# A minibinder against a Chloroflexota Fur protein

The binder covers a patch of helices and loops near the N-terminus of its target, a Fur-family ferric uptake regulator from Chloroflexota, and reaches a stretch further along the chain where a strand runs into a loop. The patch mixes aromatic, aliphatic and charged side chains.

Target sequence: MSSNLKQRLNRRGIRPTIQRIKVLEYLFHSQTHPTVDEIFTDLSQEIPTISKATIYNTLHRFIDAGIVRKIPSDTDAQHYEIVIKDHGHFKCLACGKIFDFAIDYDHLEVDGLEGFIIEKKDVCYSGICPGCQLNSLQN

Starting binder, 65 residues: QLRFPYNYKNYPFLEAIDLANGGFASAYRKEEGRYAIRYLKDDDIYEMYVNATKEEALRILRSLQ

Modelled complex:
Amino acid sequence: MSSNLKQRLNRRGIRPTIQRIKVLEYLFHSQTHPTVDEIFTDLSQEIPTISKATIYNTLHRFIDAGIVRKIPSDTDAQHYEIVIKDHGHFKCLACGKIFDFAIDYDHLEVDGLEGFIIEKKDVCYSGICPGCQLNSLQN
Amino acid sequence: QLRFPYNYKNYPFLEAIDLANGGFASAYRKEEGRYAIRYLKDDDIYEMYVNATKEEALRILRSLQ
């Protein structure tokens, strides 16, 4: 695992320091959309010398390389995730949870963008998740 | 089978395997009856979602070898 992540950094022109590999490994296994504070709280248990500044700078190095992305959020803190190919988000308006899903961006039909250069595609749905639908049916 | 030295908060890791091409895959519990299998292949990270039992999700993970 660590060698695969090290190679991924090398292919993207990022020197694979131990702290950078650990940040990337953390994000690879994260099933949430962590903030810098959350990453710091968890990684400082393994790497006591790691700083929030190092995590922040590492995340932005990874964003520039297309490895990590910012998650649009209406909270005060910035959330991050590892870039997953063909991946979107669903926000439940009832419980506020964000669900991940797979989507094939290459087969999305879009009208009105003829002749545009598209540098980024993001799909986000909003609605009511299955759990919240069950609660509303009990009403 | 890979193991992590500590349990991250909100990190319901189940199992990981090595892939024949030098990549790796791992399975996670998202919620009851819903699992994710995340894998690194050819420098890209993919994720599939399995609406099944834990045992069925792990069977799918192990089949990726």

All structures here are computed, and every verdict on binding is a prediction drawn from them, with nothing measured. Each candidate makes one or more substitutions in the running best and is compared with it. Substitutions always refer to the binder.

## 1. Arg38Ala + Ile45Leu

This pair makes a much poorer predicted binder, with no reliable pose. In the starting binder, Arg38 lies against target Phe28 and hydrogen-bonds to the backbone of Phe28 and Ser30. Binder Ile45 packs among target Arg8, Phe28, Ile82 and Ile84, and its backbone bonds to that of Lys85. Alanine cannot supply arginine's hydrogen bonds, and leucine branches further from the backbone than isoleucine, so either substitution could be responsible.

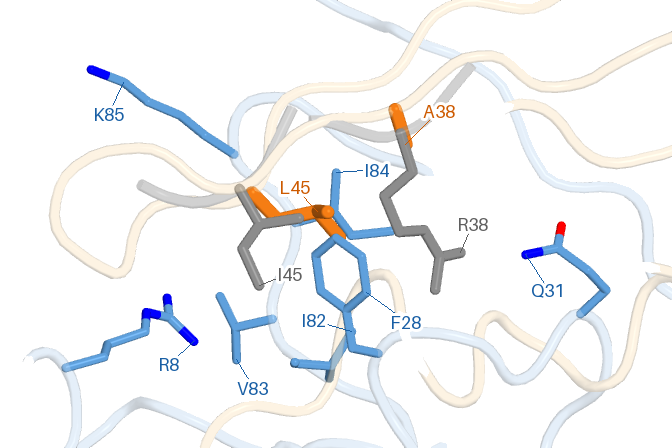
Arg38Ala + Ile45Leu laid onto the earlier pose near target Phe28, Ile82 and Ile84, with old side chains gray, new ones orange and target residues blue. Only one of the repeated predictions is pictured each time, with dashes for its possible hydrogen bonds; the text follows the consensus of the predictions, so the two can differ.

## 2. Ser26Leu

The candidate is a poorer predicted binder and cannot be placed with confidence. Binder Ser26, on the second strand, only grazes target Phe28 and His29. Leucine removes the hydroxyl and adds bulk, which may crowd those two rings.

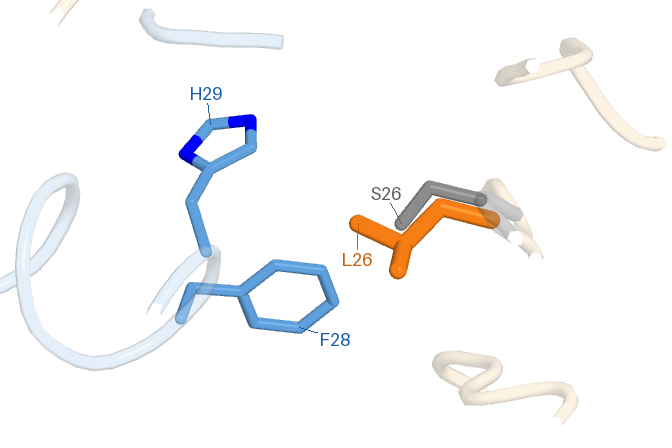
Ser26Leu beside target Phe28 and His29.

## 3. Leu2Ile + Tyr49His

Predicted binding is about the same, and the starting design remains the running best. Binder position 2 has no lasting contact with either side chain. Binder Tyr49 hydrogen-bonds to target His87 and packs against Asp100, Phe101 and Ala102, all of which histidine gives up.

The pose shifts, parting binder Tyr8 from target Tyr26. Target Asp100 loses both its salt bridge with binder Lys30 and its like-charge neighbour, binder Glu47. This edge of the interface seems dispensable, though relief of that repulsion may offset the losses.

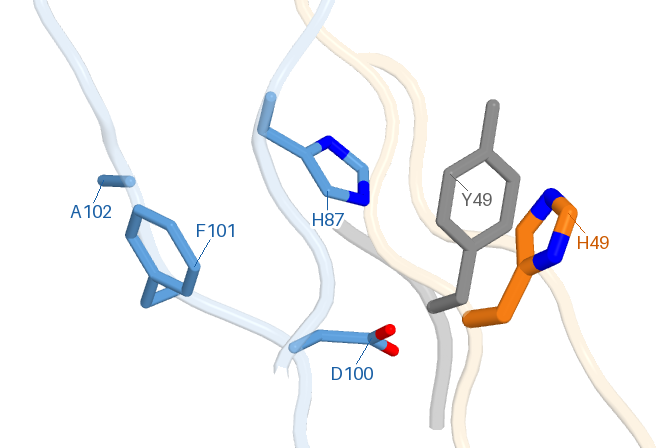
Tyr49His with target His87, Asp100, Phe101 and Ala102.

## 4. Ile45Met

Methionine here gives a poorer predicted binder, without a dependable pose. As the only substitution, it shows that binder position 45 is sensitive in its own right. Isoleucine branches at the beta carbon, which suits a strand and keeps its bulk near the backbone. The longer, more flexible methionine may fit less well against target Phe28, Ile82 and Ile84.

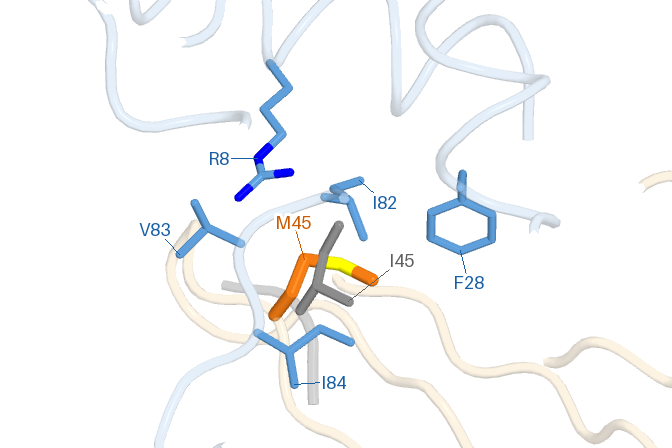
Ile45Met among target Arg8, Phe28, Ile82, Val83 and Ile84.

## 5. Phe24Ala + Arg34Thr + Asp43Ile + Ile45Leu

Together these yield a poorer predicted binder whose placement is uncertain. Alanine removes the ring with which binder Phe24 covers target Met1, Asn4, Leu5 and Phe28. Isoleucine removes the charge with which binder Asp43 forms salt bridges to target Arg8, Arg11 and Arg12. Leucine again alters the sensitive position 45, while binder Arg34 has only a glancing contact with target Asp100 to lose. The blame cannot be divided among them.

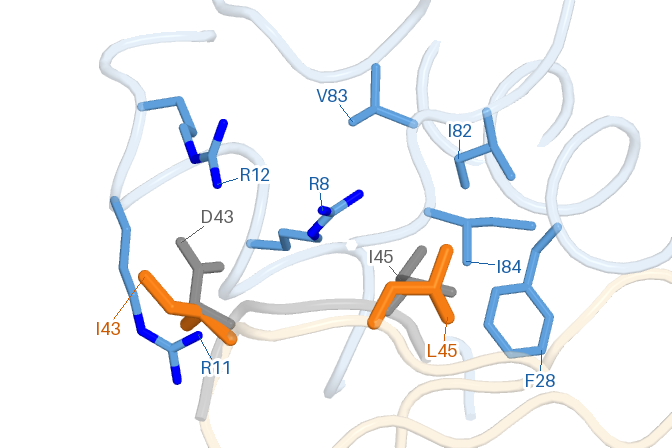
Asp43Ile and Ile45Leu laid onto the earlier pose, with target Arg8, Arg11, Arg12, Phe28, Ile82 and Ile84.

## 6. Gly22Glu + Arg34His

This candidate is a comparable predicted binder and is not carried forward. Binder Glu22 keeps glycine's backbone hydrogen bond to target Asn4 and adds a bond to Gln7, while binder His34 loses the faint contact with target Asp100. Elsewhere, binder Gly23 bonds to target Asn4, and binder Tyr6 settles against target Tyr26 and Leu43. The added contacts bring no net gain, for reasons the model leaves unclear.

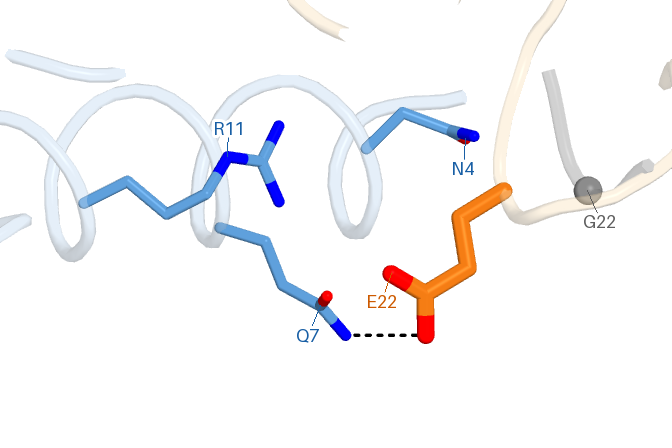
Gly22Glu near target Asn4, Gln7 and Arg11.

## 7. Pro12Leu + Ile45Tyr

The result is a far poorer predicted binder, and no trustworthy pose emerges. Binder Pro12 hardly touches target Gln31, although replacing a proline can loosen a loop. Tyrosine puts a large ring with a polar tip where binder Ile45 nestles against target Phe28, Ile82 and Ile84. Crowding there is plausible, but the loop substitution may also contribute.

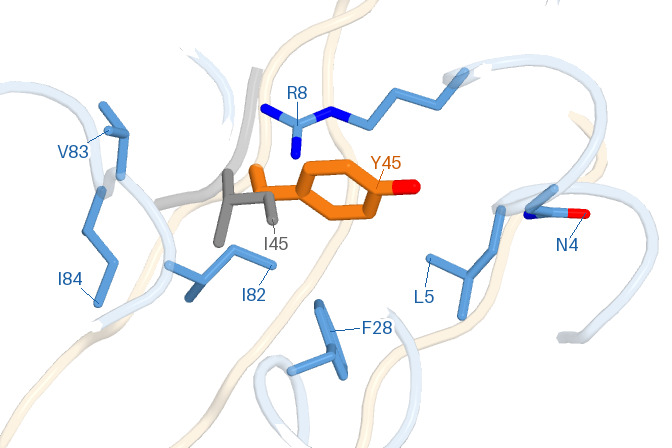
Ile45Tyr laid onto the earlier pose, among target Leu5, Arg8, Phe28, Ile82 and Ile84.

## 8. Ile45Val + Tyr49Lys

These substitutions make a better predicted binder, which becomes the running best. Binder Val45 retains the packing against target Phe28, Ile82 and Ile84 and the backbone bond to Lys85. It no longer reaches target Arg8, which binder Leu40 now touches. Binder Lys49 drops tyrosine's contacts around target His87 and Asp100, and binder Lys30 loses its salt bridge to Asp100.

Valine keeps the beta branch in a smaller side chain, so it may seat the strand more comfortably. Its effect is not separated from that of the lysine.

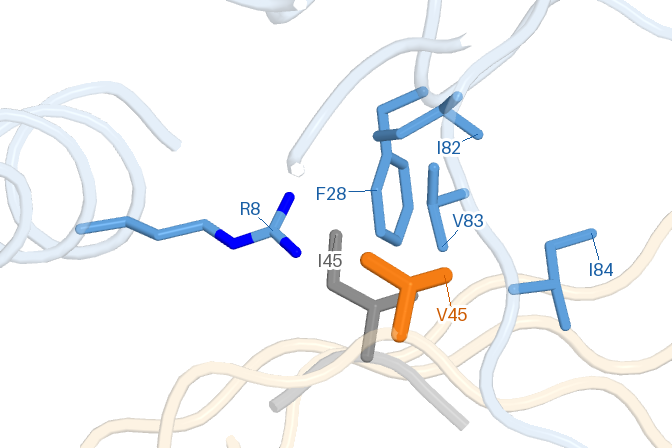
Ile45Val with target Arg8, Phe28, Ile82, Val83 and Ile84.

## 9. Tyr8Gln + Glu31Lys + Arg34Glu + Glu47Gln

A better predicted binder results, and all four substitutions pass into the running best. Binder Gln47 hydrogen-bonds to target Gln31, where glutamate packed against Ile84. Its neutral amide can both donate and accept hydrogen bonds, a good match for another glutamine. Binder position 8 trades a slight touch on target Asp42 for one on His29, and the charge reversals at binder positions 31 and 34 make no persistent contact.

Binder Tyr6 also gains packing with target Leu43 and Glu46, and binder Arg38 adds a bond to the backbone of target Leu27. No single substitution can be credited.

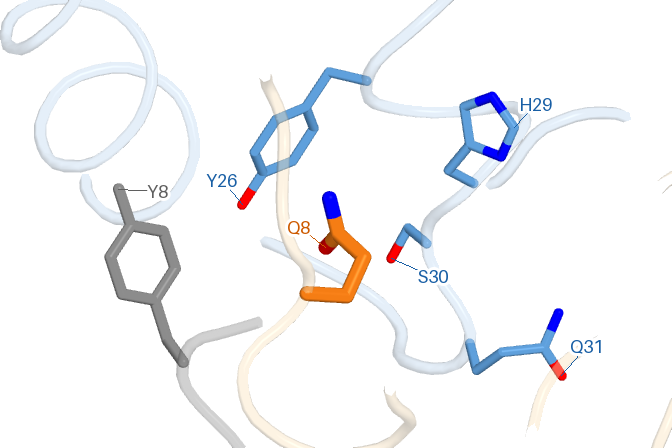
Tyr8Gln near target Tyr26, His29, Ser30 and Gln31, with the old binder laid onto the new pose.

## 10. Tyr6Leu + Tyr8's replacement Gln8Asp + Tyr39Phe + Gln47Met

This set is a much poorer predicted binder, with no well-defined pose. In the running best, binder Tyr6 spreads across target Lys22, Glu25, Tyr26, Leu43 and Glu46, an area leucine is unlikely to cover. Methionine cannot replace the amide bond from binder Gln47 to target Gln31. Aspartate at binder position 8 brings negative charge toward a region that already has acidic residues, while binder Tyr39 only brushes target Phe28. Several of these costs may add up.

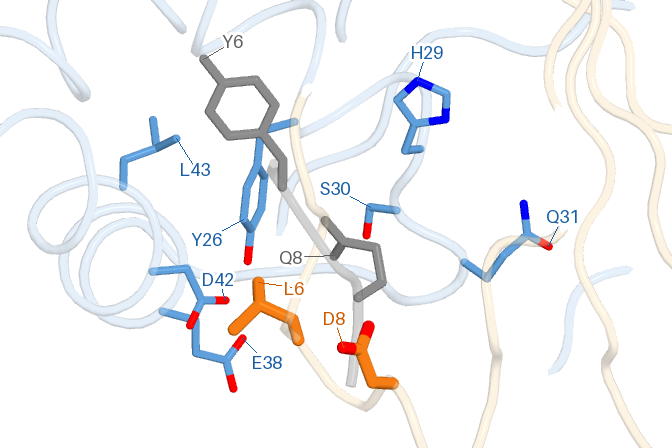
Tyr6Leu and Gln8Asp laid onto the earlier pose, near target Tyr26, His29, Glu38, Asp42 and Leu43.

## 11. Ala16Ser + Tyr28Trp

The pair gives a better predicted binder and takes over as the running best. Like tyrosine, binder Trp28 packs against target His29 and Gln31, but its hydrogen bond now goes to the His29 backbone. Binder Ser16 comes within light reach of target Met1 and His29, where alanine had no stable contact. Binder Ser26 gains a hydrogen bond to target His29, and binder Tyr6 loses its packing with target Glu46. Closer engagement of His29 may explain the gain, with either substitution contributing.

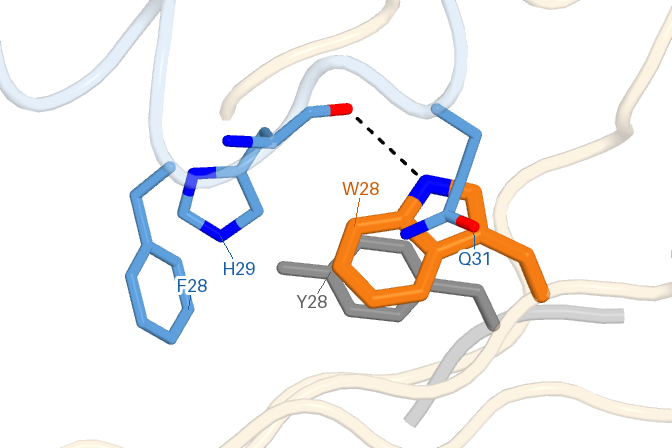
Tyr28Trp against target Phe28, His29 and Gln31.

## 12. Tyr11Leu

Leucine makes this a poorer predicted binder. The loop residue Tyr11 of the binder lies across target Gln31 and Thr32, whereas leucine reaches only Gln31. New contacts from binder Phe4 to target Tyr26 and from binder Asn7 to target Asp42 do not compensate. The longer, flat tyrosine probably covers this polar loop better.

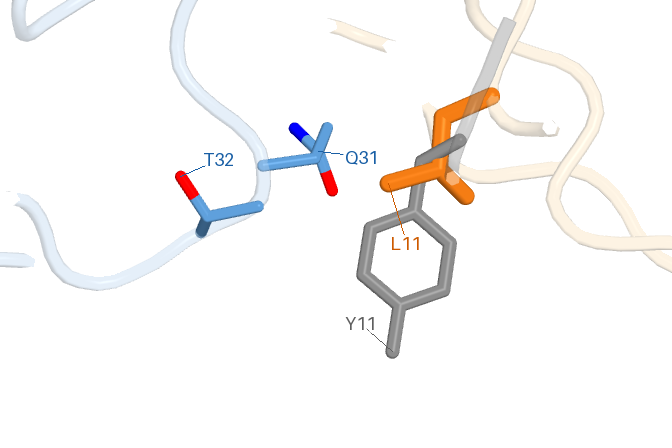
Tyr11Leu beside target Gln31 and Thr32.

## 13. Arg3Thr + Phe4Ala + Ser26His + Asp43Gln

The candidate is a far poorer predicted binder and lacks a credible pose. Binder Arg3 has no regular contact, but the other three positions do. Alanine removes the ring of binder Phe4 from target Glu25 and His29, and histidine puts bulk where binder Ser26 bonds to His29. Glutamine at binder position 43 can hydrogen-bond but cannot form aspartate's salt bridges with target Arg8, Arg11 and Arg12. Any of these could drive the loss.

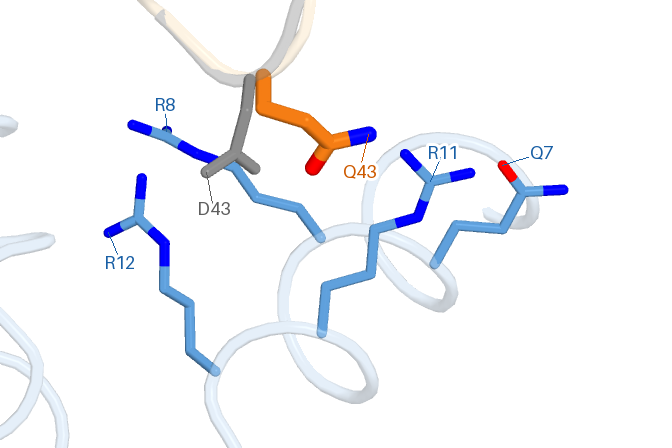
Asp43Gln with target Gln7, Arg8, Arg11 and Arg12.

## 14. Asp44Ile

Predicted binding is essentially unchanged, so the running best stands. Binder Asp44 packs against target Lys85 and forms a salt bridge with it, and isoleucine keeps only the packing. That salt bridge appears to be worth little, or isoleucine's preference for strands makes up for it.

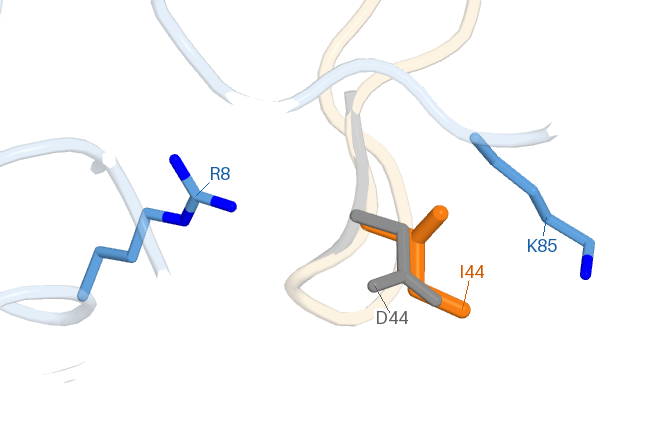
Asp44Ile near target Arg8 and Lys85.

## 15. Phe24Tyr + Tyr39Met

This is an equivalent predicted binder, and neither substitution is kept. Binder Tyr24 still touches target Met1 and Phe28, but exchanges Asn4 and Leu5 for His29, perhaps to accommodate its hydroxyl. Binder Met39 skims target Phe28 as tyrosine did. New packing of binder Leu40 on target Asn4 and binder Val45 on target Ile84 may balance the lost contacts.

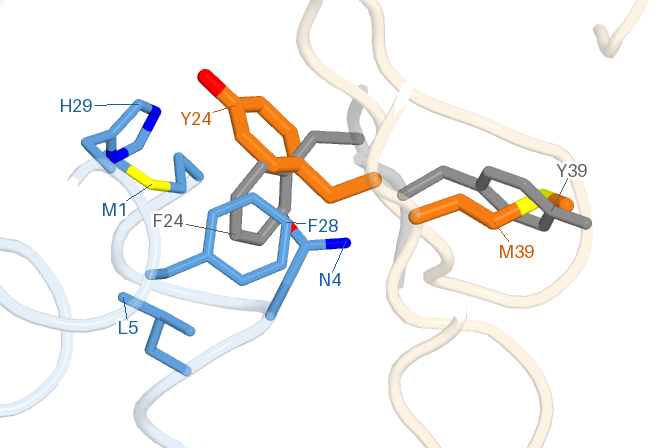
Phe24Tyr + Tyr39Met with target Met1, Asn4, Leu5, Phe28 and His29.

## 16. Trp28Tyr + Val45Leu

These two produce a much poorer predicted binder. Binder Tyr28 still packs against target His29 and Gln31, and hydrogen-bonds to His29 and the Phe28 backbone. Binder Leu45 keeps valine's contacts and adds target Ile84. The notable loss is the bond from binder Ser26 to target His29, which hardly explains so large a drop. Every candidate with leucine at position 45 has fared worse, suggesting a shape mismatch, but always alongside other substitutions.

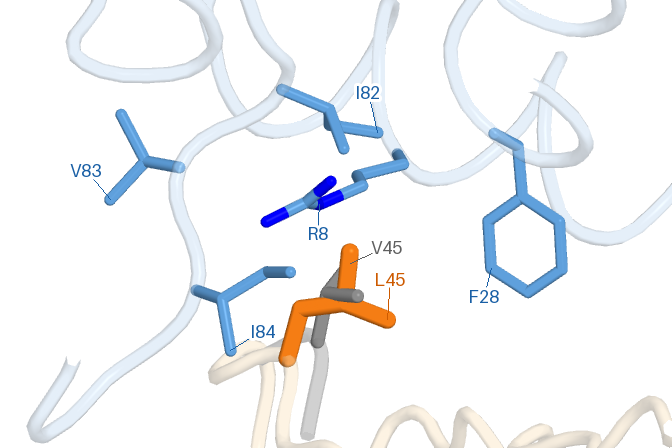
Val45Leu among target Arg8, Phe28, Ile82, Val83 and Ile84.

## 17. Phe24Met

Methionine alone makes a better predicted binder and is carried forward. Binder Met24 keeps phenylalanine's packing against target Asn4, Leu5 and Phe28 and releases Met1. With no new contact to explain the gain, a reasonable inference is that a flexible hydrophobic chain fits this spot more easily than a rigid ring.

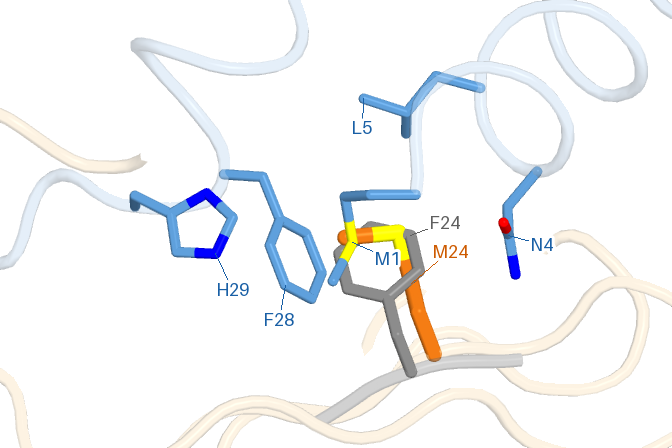
Phe24Met with target Met1, Asn4, Leu5, Phe28 and His29.

## The final design

Candidate 17 is the best overall, a far better predicted binder than the start, with a confidently modelled interface. It carries Tyr8Gln + Ala16Ser + Phe24Met + Tyr28Trp + Glu31Lys + Arg34Glu + Ile45Val + Glu47Gln + Tyr49Lys.

Final sequence: QLRFPYNQKNYPFLESIDLANGGMASAWRKKEGEYAIRYLKDDDVYQMKVNATKEEALRILRSLQ

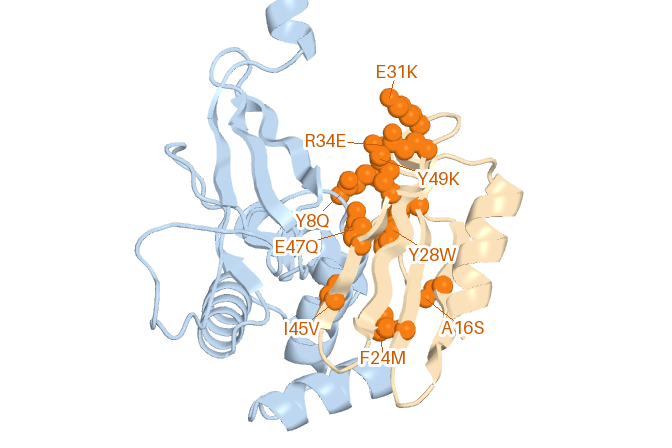
The whole final complex, with the target pale blue, the binder pale orange and side chains that differ from the start as orange spheres.

## What this target wants from a binder

Around target Phe28, the predictions favor well-fitted hydrophobic side chains. Binder position 45 does best with a compact, beta-branched residue, valine or isoleucine, that packs near target Ile82 and pairs its backbone with Lys85. Methionine is poorer there, as is every candidate with leucine or tyrosine. At binder position 24, methionine is preferred to phenylalanine.

Along target His29 to Thr32, the favored binder has a small, polar Ser26, aromatic rings at positions 11 and 28, and Gln47 bonding to target Gln31. Leucine at 11 or 26 is best avoided. The support for Trp28 and Gln47 comes from combined substitutions.

The models also favor keeping binder Asp43 against the target's three arginines, Arg38 against the backbone around target Phe28, and the rings of binder Phe4 and Tyr6, although none was tested alone. The charge at binder position 44 and the contacts of binder Tyr49 appear optional, and extra contacts do not by themselves improve predicted binding.